Side-chain substitutions in a minibinder against a Pedobacter outer membrane protein

The target was an outer membrane protein from Pedobacter containing a beta-barrel domain. Its binding site was a largely hydrophobic stretch of strands bordered by more polar loops. Every statement about binding here rests on a computed assessment of a predicted structure, with nothing measured.

Target sequence: MKKNLLTVLLILLLGSATFAQMNGNYNYSIAVNGYSLMQMPKILNQKNAEKFSDFSFRGGMIKFNDNQISYRLGGSYLKNDVELVNNCVGCQEANGKMTDYAFKLGFEKNINFSRIQPYFGFDIGFRYNKFDGTLVSTNDAFDSRDVGSSTLGPNGVETSKTGFTAAPVIGIKINPVSMISLFAESNLEMFYSYERQEMVAADANNTRTLNKYNKTEWLLNPVTVGIQVHLGSIK

Starting binder, 80 residues long: QHHNENKNEEKMKAMAKVFLKMIAVLIKLGVVNKALDDIDAAGHGHGHGHEHAYLEKRKEELMKLLEKYFEEYLKIVASN

Modelled complex:
Amino acid sequence: MKKNLLTVLLILLLGSATFAQMNGNYNYSIAVNGYSLMQMPKILNQKNAEKFSDFSFRGGMIKFNDNQISYRLGGSYLKNDVELVNNCVGCQEANGKMTDYAFKLGFEKNINFSRIQPYFGFDIGFRYNKFDGTLVSTNDAFDSRDVGSSTLGPNGVETSKTGFTAAPVIGIKINPVSMISLFAESNLEMFYSYERQEMVAADANNTRTLNKYNKTEWLLNPVTVGIQVHLGSIK
Amino acid sequence: QHHNENKNEEKMKAMAKVFLKMIAVLIKLGVVNKALDDIDAAGHGHGHGHEHAYLEKRKEELMKLLEKYFEEYLKIVASN
């Protein structure tokens, strides 16, 4: 994984030496995310989920071009089985299915520099993240005098987060031909969410609890790479 | 105790700091690029030749700084 990121960067840099620069203006661009390394929102009250996950082909973007400024309209969708571990004393293991989708709009300013175009921008958006699964304690940290406890698991868990995102964006484009760009992009996303946590305890009564929170998370998405096709030539 | 959790948090903070530095450099590049475009749009070489040369040098310096921060960023991403 780590070396694959550097290899992709090196290929992008080396490839630019042999290709023509983008020569035309285009009204629109369609970008497809080929590979993303991302931080997912924390479920429950995780303390140690600073972990990246990688995904392929999970999203895309339409860009509306006006000279060096492009207006961004993007979306993403994910539904995967996940296993999350809260590595600490009294650690817990969550297994289940995560559904995540997002919608973004924003802008980017492209800077012409020979064969490459660095850019920066800003996205705002909406994100929904749901986890539905089970939670098991991986540590027998209960007091032996509390023999009747059954909170160790497996407990039923459903969490959902809905809210706003705001993310500064940086990136680089390389233009092997006028109609196609290869891009690499990073963002730092602020996710302000309303979170519902519902748990069904594995006890004699299947006790249900519901907790509600407002949370702010900073999620680093260190790299997304992909291909961008430019359309609607301006003559 | 889970020492890896502290390393991951410090890794994320370090990446965020470098990310913000790259944004600052990119904003400065945008300002310099705009200034160069304005000079070129005015169509005047006289009286602007020294300013244009200065801004081109500045643009190149900022691009090298961006490359330095980008390399640092990727080293942090790839680290364990």
């Amino acid at each position: 994984m780590k070396k694959n990121l550097l290899t992709v960067l090196l290929i992008l840099l080396l490839g630019s030496a042999t290709f023509a620069q983008m020569n035309g203006n285009y009204n629109y661009s369609i970008a497809v995310n080929g590979y993303s390394l991302m931080q997912m929102p924390k479920i429950l009250n995780q303390k140690n989920a600073e972990k990246f996950s990688d995904f392929s082909f999970r999203g895309g973007m339409i860009k509306f071009n006006d000279n060096q400024i492009s207006y961004r309209l993007g979306g993403s969708y994910l539904k995967n089985d996940v296993e999350l571990v809260n590595n600490c004393v009294g650690c817990q293991e969550a297994n289940g299915k995560m559904t995540d989708y997002a919608f973004k709009l924003g802008f980017e300013k492209n800077i012409n520099f020979s064969r490459i175009q660095p850019y920066f921008g800003f996205d705002i958006g909406f994100r929904y993240n749901k986890f539905d699964g089970t939670l098991v304690s991986t540590n027998d940290a209960f007091d032996s005098r509390d023999v009747g406890s059954s909170t160790l698991g497996p407990n039923g868990v459903e969490t959902s987060k809905t809210g706003f995102t705001a993310a500064p964006v940086i990136g680089i484009k390389i233009n092997p031909v006028s109609m196609i760009s290869l891009f690499a992009e990073s963002n730092l996303e602020m996710f302000y969410s309303y979170e519902r946590q519902e748990m069904v305890a594995a006890d004699a009564n299947n006790t249900r609890t519901l907790n509600k929170y407002n949370k702010t998370e900073w999620l680093l998405n260190p790299v997304t790479v992909g291909i961008q096709v430019h359309l609607g030539s301006i003559k | 105790q889970h020492h890896n959790e502290n390393k991951n948090e410090e890794k994320m903070k370090a990446m965020a700091k470098v990310f913000l530095k790259m944004i600052a450099v990119l904003i400065k590049l945008g300002v310099v690029n705009k200034a160069l475009d304005d000079i070129d749009a005015a169509g005047h070489g006289h009286g602007h030749g020294h300013e244009h040369a200065y801004l081109e040098k500045r643009k190149e310096e900022l691009m090298k700084l961006l490359e330095k921060y980008f390399e640092e960023y990727l080293k942090i991403v790839a680290s364990n």

The binder met the site with two helices, the first supplying most of the contacts. Each mutant was built on, and compared with, the best design so far, called the incumbent. Below, residues belong to the binder unless assigned to the target.

The first mutant had lysine in place of Glu5, which lay against target Asn87, and isoleucine in place of Glu51, a second-helix residue with no lasting contact. Predicted binding was weaker. The complex could not be modelled reliably, so the cause remained unclear.

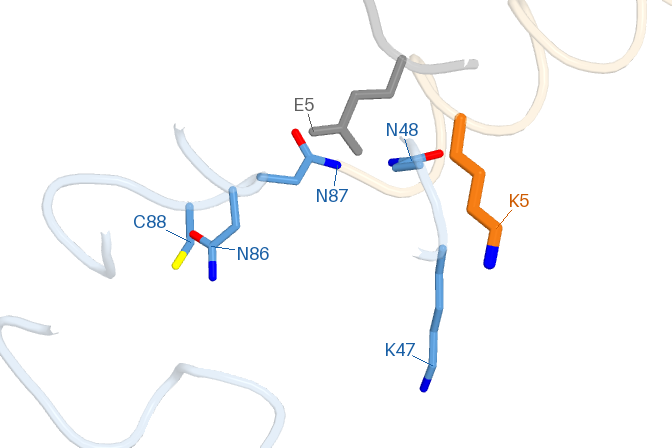
Lysine in place of Glu5 near target Asn48 and Asn87, with the old side chain gray, the new one orange and target residues blue. Only one of the repeated predictions is pictured each time, with dashes for its possible hydrogen bonds; the description keeps to bonds found in a majority of the models.

Next came methionine in place of His2, which grazed target Asn87, and tryptophan in place of Met63, which rested on target Phe113, Ile116 and Pro118 from the second helix. Computed binding went down. No dependable arrangement emerged, although the rigid indole may have fitted poorly where flexible methionine had sat.

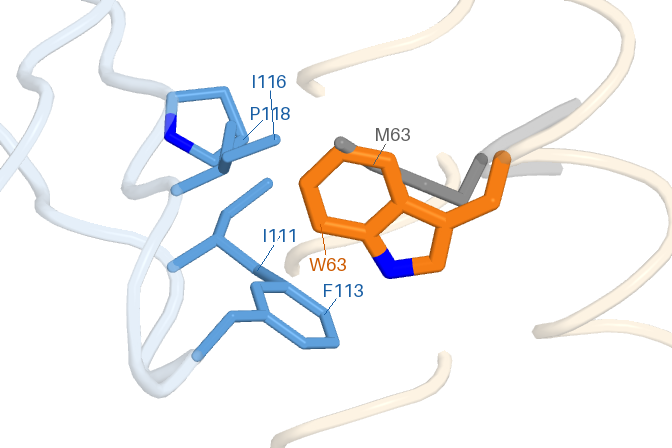
Tryptophan in place of Met63, beside target Phe113, Ile116 and Pro118.

Arginine in place of Met12 was paired with glutamate in place of Asn33, both on the first helix. Met12 had touched target Glu50, Phe52 and Leu220, and Asn33 target Ile111. The pair was predicted to strengthen binding, and this mutant became the incumbent. Arg12 kept the contacts with target Phe52 and Leu220, formed a salt bridge with target Glu50 and hydrogen-bonded to the backbone of target Trp218. Its long stem and charged tip probably suited this mixed surface. Glu33 added hydrogen bonds to target Gln68 and the backbone of target Asn112, while Tyr73 gained one to target Ser186. Either substitution could have brought the benefit.

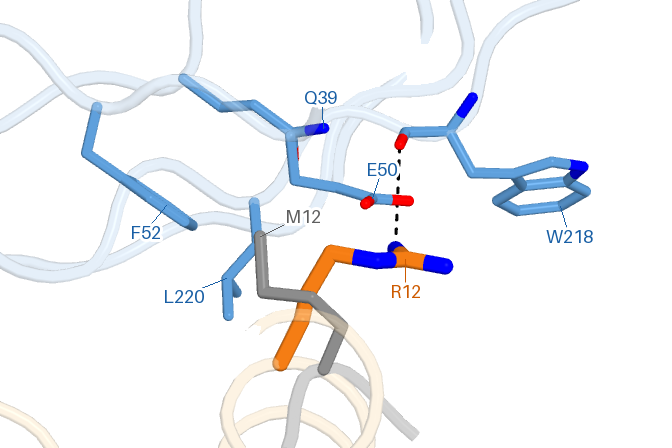
Arginine in place of Met12, among target Glu50, Phe52, Trp218 and Leu220.

The following mutant carried tryptophan in place of His2, at the fringe of target Asn87, and arginine in place of Leu29, which leaned on target Ile111. Predicted binding was far weaker, and the binder's placement became uncertain. Setting a charge against a hydrophobic side chain was a plausible cost.

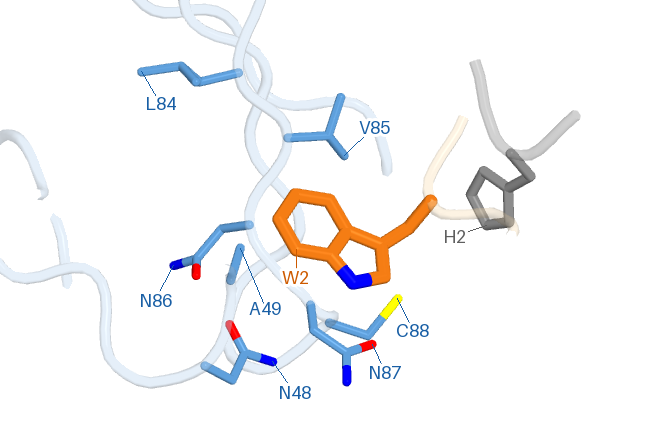
Tryptophan in place of His2, near target Asn48 and Asn87.

Glutamine in place of Glu33 altered the residue bonded to target Gln68 and Asn112, while isoleucine in place of Leu66 altered a neighbor of target Pro118. Together they were predicted to destabilize the complex greatly. No trustworthy structure showed whether lost charge or beta branching within the second helix mattered more.

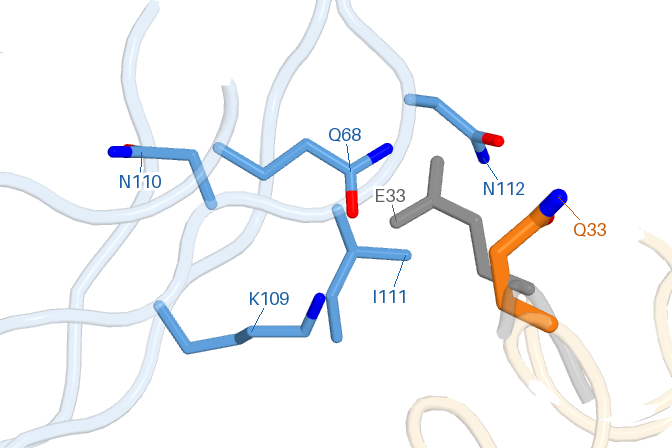
Glutamine in place of Glu33, with target Gln68, Ile111 and Asn112.

Another mutant put glutamine in place of Leu26 and aspartate in place of Tyr73. Leu26 had nestled among target Pro118, Tyr119, Phe120 and Ile170, and Tyr73 had covered target Ser186 and Pro222, hydrogen-bonding to the serine and the proline's backbone. Computed binding fell sharply. New contacts could not be assigned, but both substitutions removed nonpolar surface that the strands probably needed.

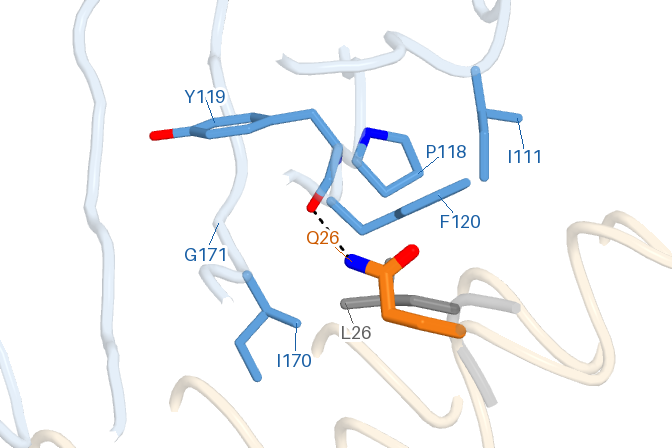
Glutamine in place of Leu26, among target Pro118, Tyr119, Phe120 and Ile170.

Lysine in place of Glu5, then touching target Asn48, Ala49 and Asn87, was combined with aspartate in place of Glu33, the partner of target Gln68, Ile111 and Asn112. Predicted binding was stronger, and both substitutions passed into the incumbent. Lys5 only brushed the target, and Asp33 kept its contacts with target Gln68 and Ile111 but lost the backbone bond. These contacts did not explain the gain.

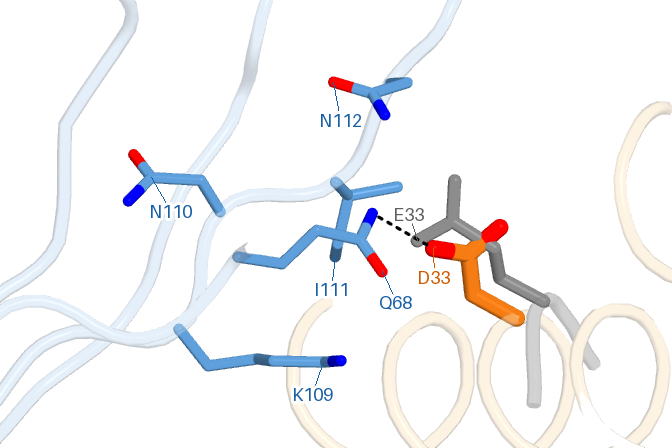
Aspartate in place of Glu33, with target Gln68, Ile111 and Asn112.

Glutamine in place of Leu26, still seated in its hydrophobic cluster, was then tried with arginine in place of Lys59, which bonded to the backbone of target Asn112. This was predicted to weaken binding severely, leaving no reliable complex. Two large losses sharing Gln26 suggested a need for a nonpolar residue there, though neither isolated it.

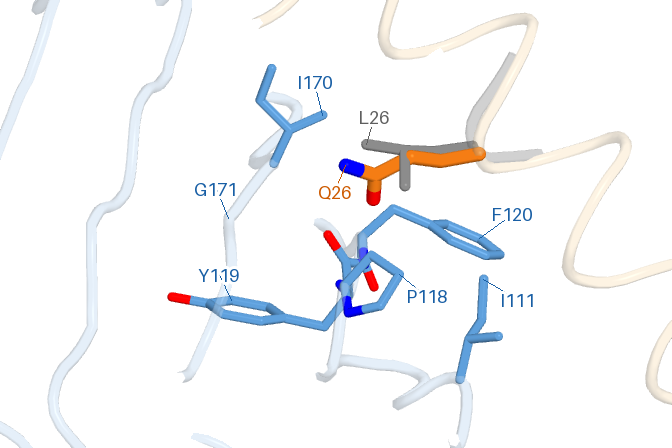
Glutamine in place of Leu26, facing target Pro118, Phe120 and Ile170.

Valine in place of Met15 came with glycine in place of Ala16. The methionine had spanned target Phe52, Leu220 and Pro222, whereas the alanine scarcely reached target Leu220. Computed binding went down. Val15 retained only target Leu220, although Lys11 now met target Phe52. Valine was probably too short, and glycine may have loosened the helix.

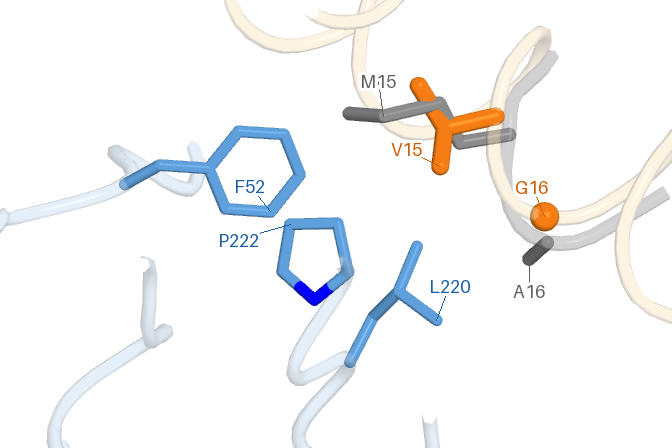
Valine in place of Met15 and glycine in place of Ala16, by target Phe52, Leu220 and Pro222.

The next pairing was phenylalanine in place of Met22, which touched target Ile170, and valine in place of Tyr73, bonded to target Ser186 and Pro222. Predicted binding was much weaker, with no settled geometry. Valine lacked tyrosine's reach and hydroxyl, though crowding by Phe22 may also have contributed.

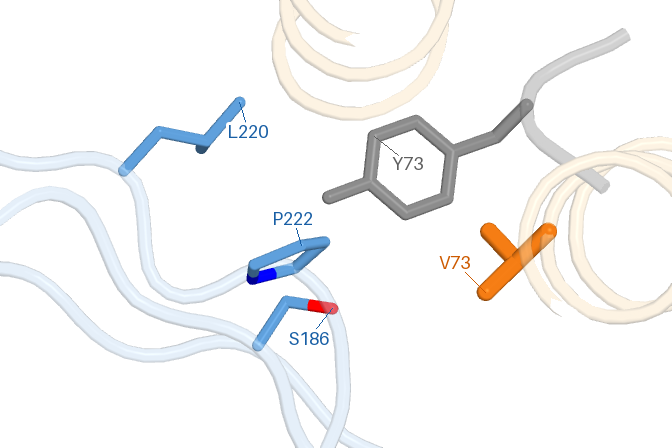
Valine in place of Tyr73, near target Ser186 and Pro222.

Glutamate in place of Lys5, which skimmed target Asn48 and Asn87, accompanied phenylalanine in place of Ile23, which lay on target Pro168 and Ile170. The combination was predicted to stabilize the complex and became the incumbent. Phe23 kept both partners and also reached target Phe120, so the larger ring probably covered the strands more fully. Glu5 returned to target Asn87 and Phe19 gained target Val169, while Asp33 left target Ile111. The two substitutions' effects could not be separated.

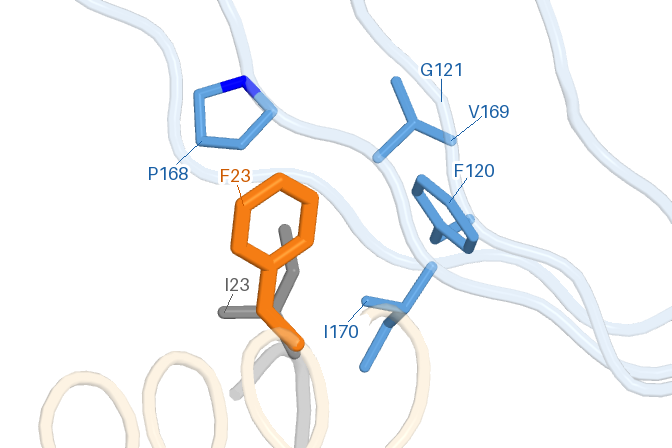
Phenylalanine in place of Ile23, with target Phe120, Pro168 and Ile170.

Methionine in place of Phe19 was joined by glutamate in place of Asp33. The ring had covered target Pro168 to Ile170 and Ser186 to Leu188, and the aspartate had bonded to target Gln68. Computed binding dropped. Met19 lost target Pro168, whereas Glu33 added a salt bridge to target Lys109 and contacts with target Ile111 and Asn112. The extra contacts apparently did not make up for the missing ring.

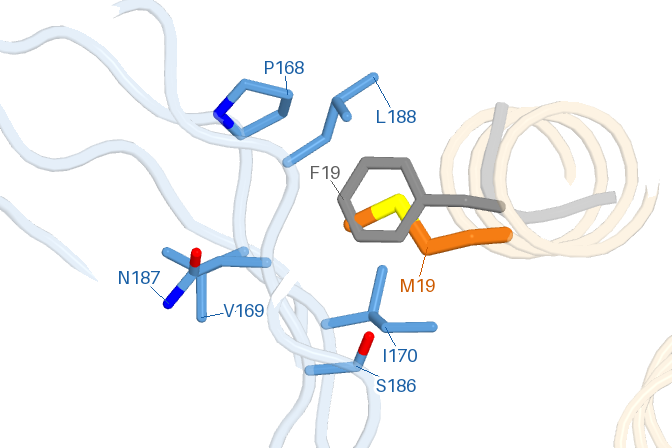
Methionine in place of Phe19, over target Pro168, Ile170 and Leu188.

With glutamine in place of Asn8, which touched target Glu50, and isoleucine in place of Asp37, which by then only grazed target Gln68, predicted binding was essentially unchanged. The incumbent stayed. Both new residues made marginal contact, suggesting peripheral roles, and Arg12 lost a hydrogen bond it had acquired to target Gln39.

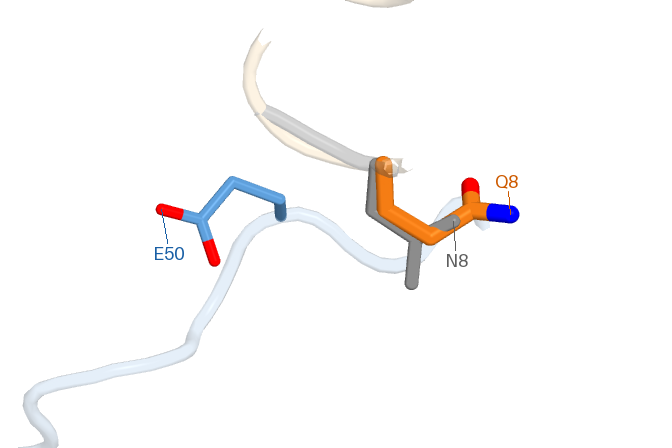
Glutamine in place of Asn8 near target Glu50, with the old binder overlaid on the new pose.

Alanine in place of Ile27, a neighbor of target Phe120, was tested with phenylalanine in place of Tyr73, the partner of target Ser186 and Pro222. They were predicted to weaken binding. Ala27 still touched target Phe120, but Phe73 lost both hydrogen bonds and merely rested on target Pro222. The missing hydroxyl was a likely cause, perhaps alongside alanine's smaller surface.

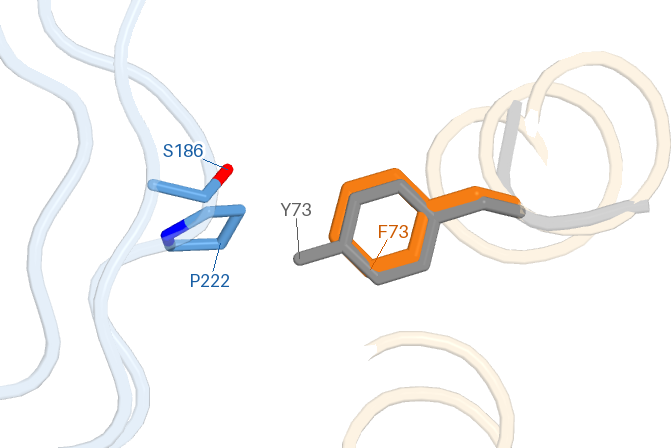
Phenylalanine in place of Tyr73 by target Ser186 and Pro222, with the old binder overlaid on the new pose.

A further mutant had isoleucine in place of Leu29, on target Ile111, and tyrosine in place of Asp33, bonded to target Gln68. Computed binding went down steeply. Ile29 kept its partner, while Tyr33 lay against target Ile111 and Asn112 without the hydrogen bond. Distant contacts shifted too, including Leu26 leaving target Pro118, so the bulky ring may have displaced the helix.

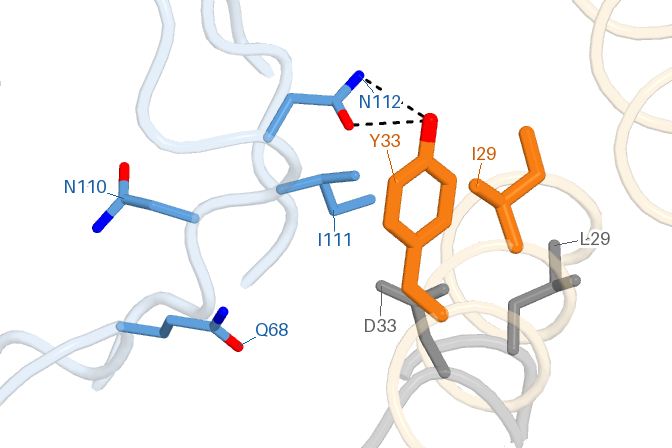
Tyrosine in place of Asp33 and isoleucine in place of Leu29, with target Gln68, Ile111 and Asn112.

Leucine in place of Glu5, beside target Asn87, came with histidine in place of Phe70, which sat on target Ile172. Predicted binding was weaker. Leu5 preserved its contact, but His70 hardly reached its partner, and Tyr73 lost its bond to target Ser186. The smaller, more polar ring probably suited the isoleucine less well.

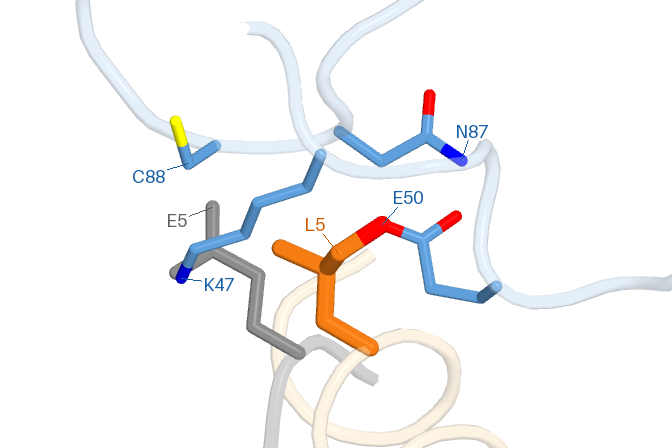
Leucine in place of Glu5, near target Lys47, Glu50 and Asn87.

Arginine in place of Gln1, whose backbone bonded to target Asn87, was combined with tyrosine in place of Phe19, on the strands around target Ile170 and Leu188. These were predicted to destabilize the complex. Arg1 made no lasting contact, and Asp33 lost its bond to target Gln68. Tyr19 hydrogen-bonded to the target backbone at Pro168, Val169 and Leu188, which may not have repaid the cost of burying its hydroxyl.

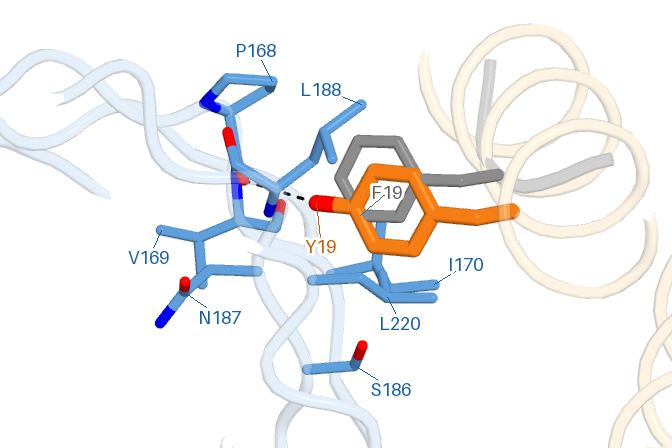
Tyrosine in place of Phe19, with target Pro168, Val169 and Leu188.

The best design overall differed from the start by Arg12, Phe23 and Asp33, and its predicted binding was far stronger.

Its sequence: QHHNENKNEEKRKAMAKVFLKMFAVLIKLGVVDKALDDIDAAGHGHGHGHEHAYLEKRKEELMKLLEKYFEEYLKIVASN

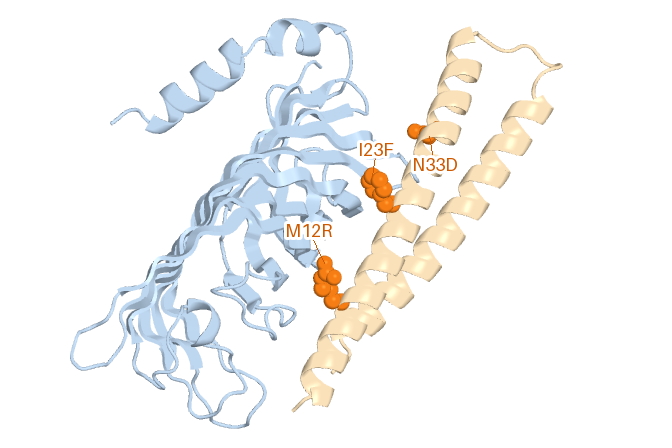
The whole complex, with the target pale blue, the binder pale orange and side chains differing from the start as orange spheres.

Because substitutions came in pairs, the preferences at single positions remained inferences. The predictions favored a hydrophobic face over the target's strands, with phenylalanine at binder positions 19, 23 and 70, leucine at 26 and 29, and methionine at 15 and 63. Around it they favored well-placed polar groups: Arg12 by target Glu50 and Trp218, a compact Asp33 at target Gln68, and the Tyr73 hydroxyl at target Ser186 and Pro222. They disfavored polar or shortened side chains within the hydrophobic face, bulky rings at 33 or 63, and removal of that tyrosine hydroxyl.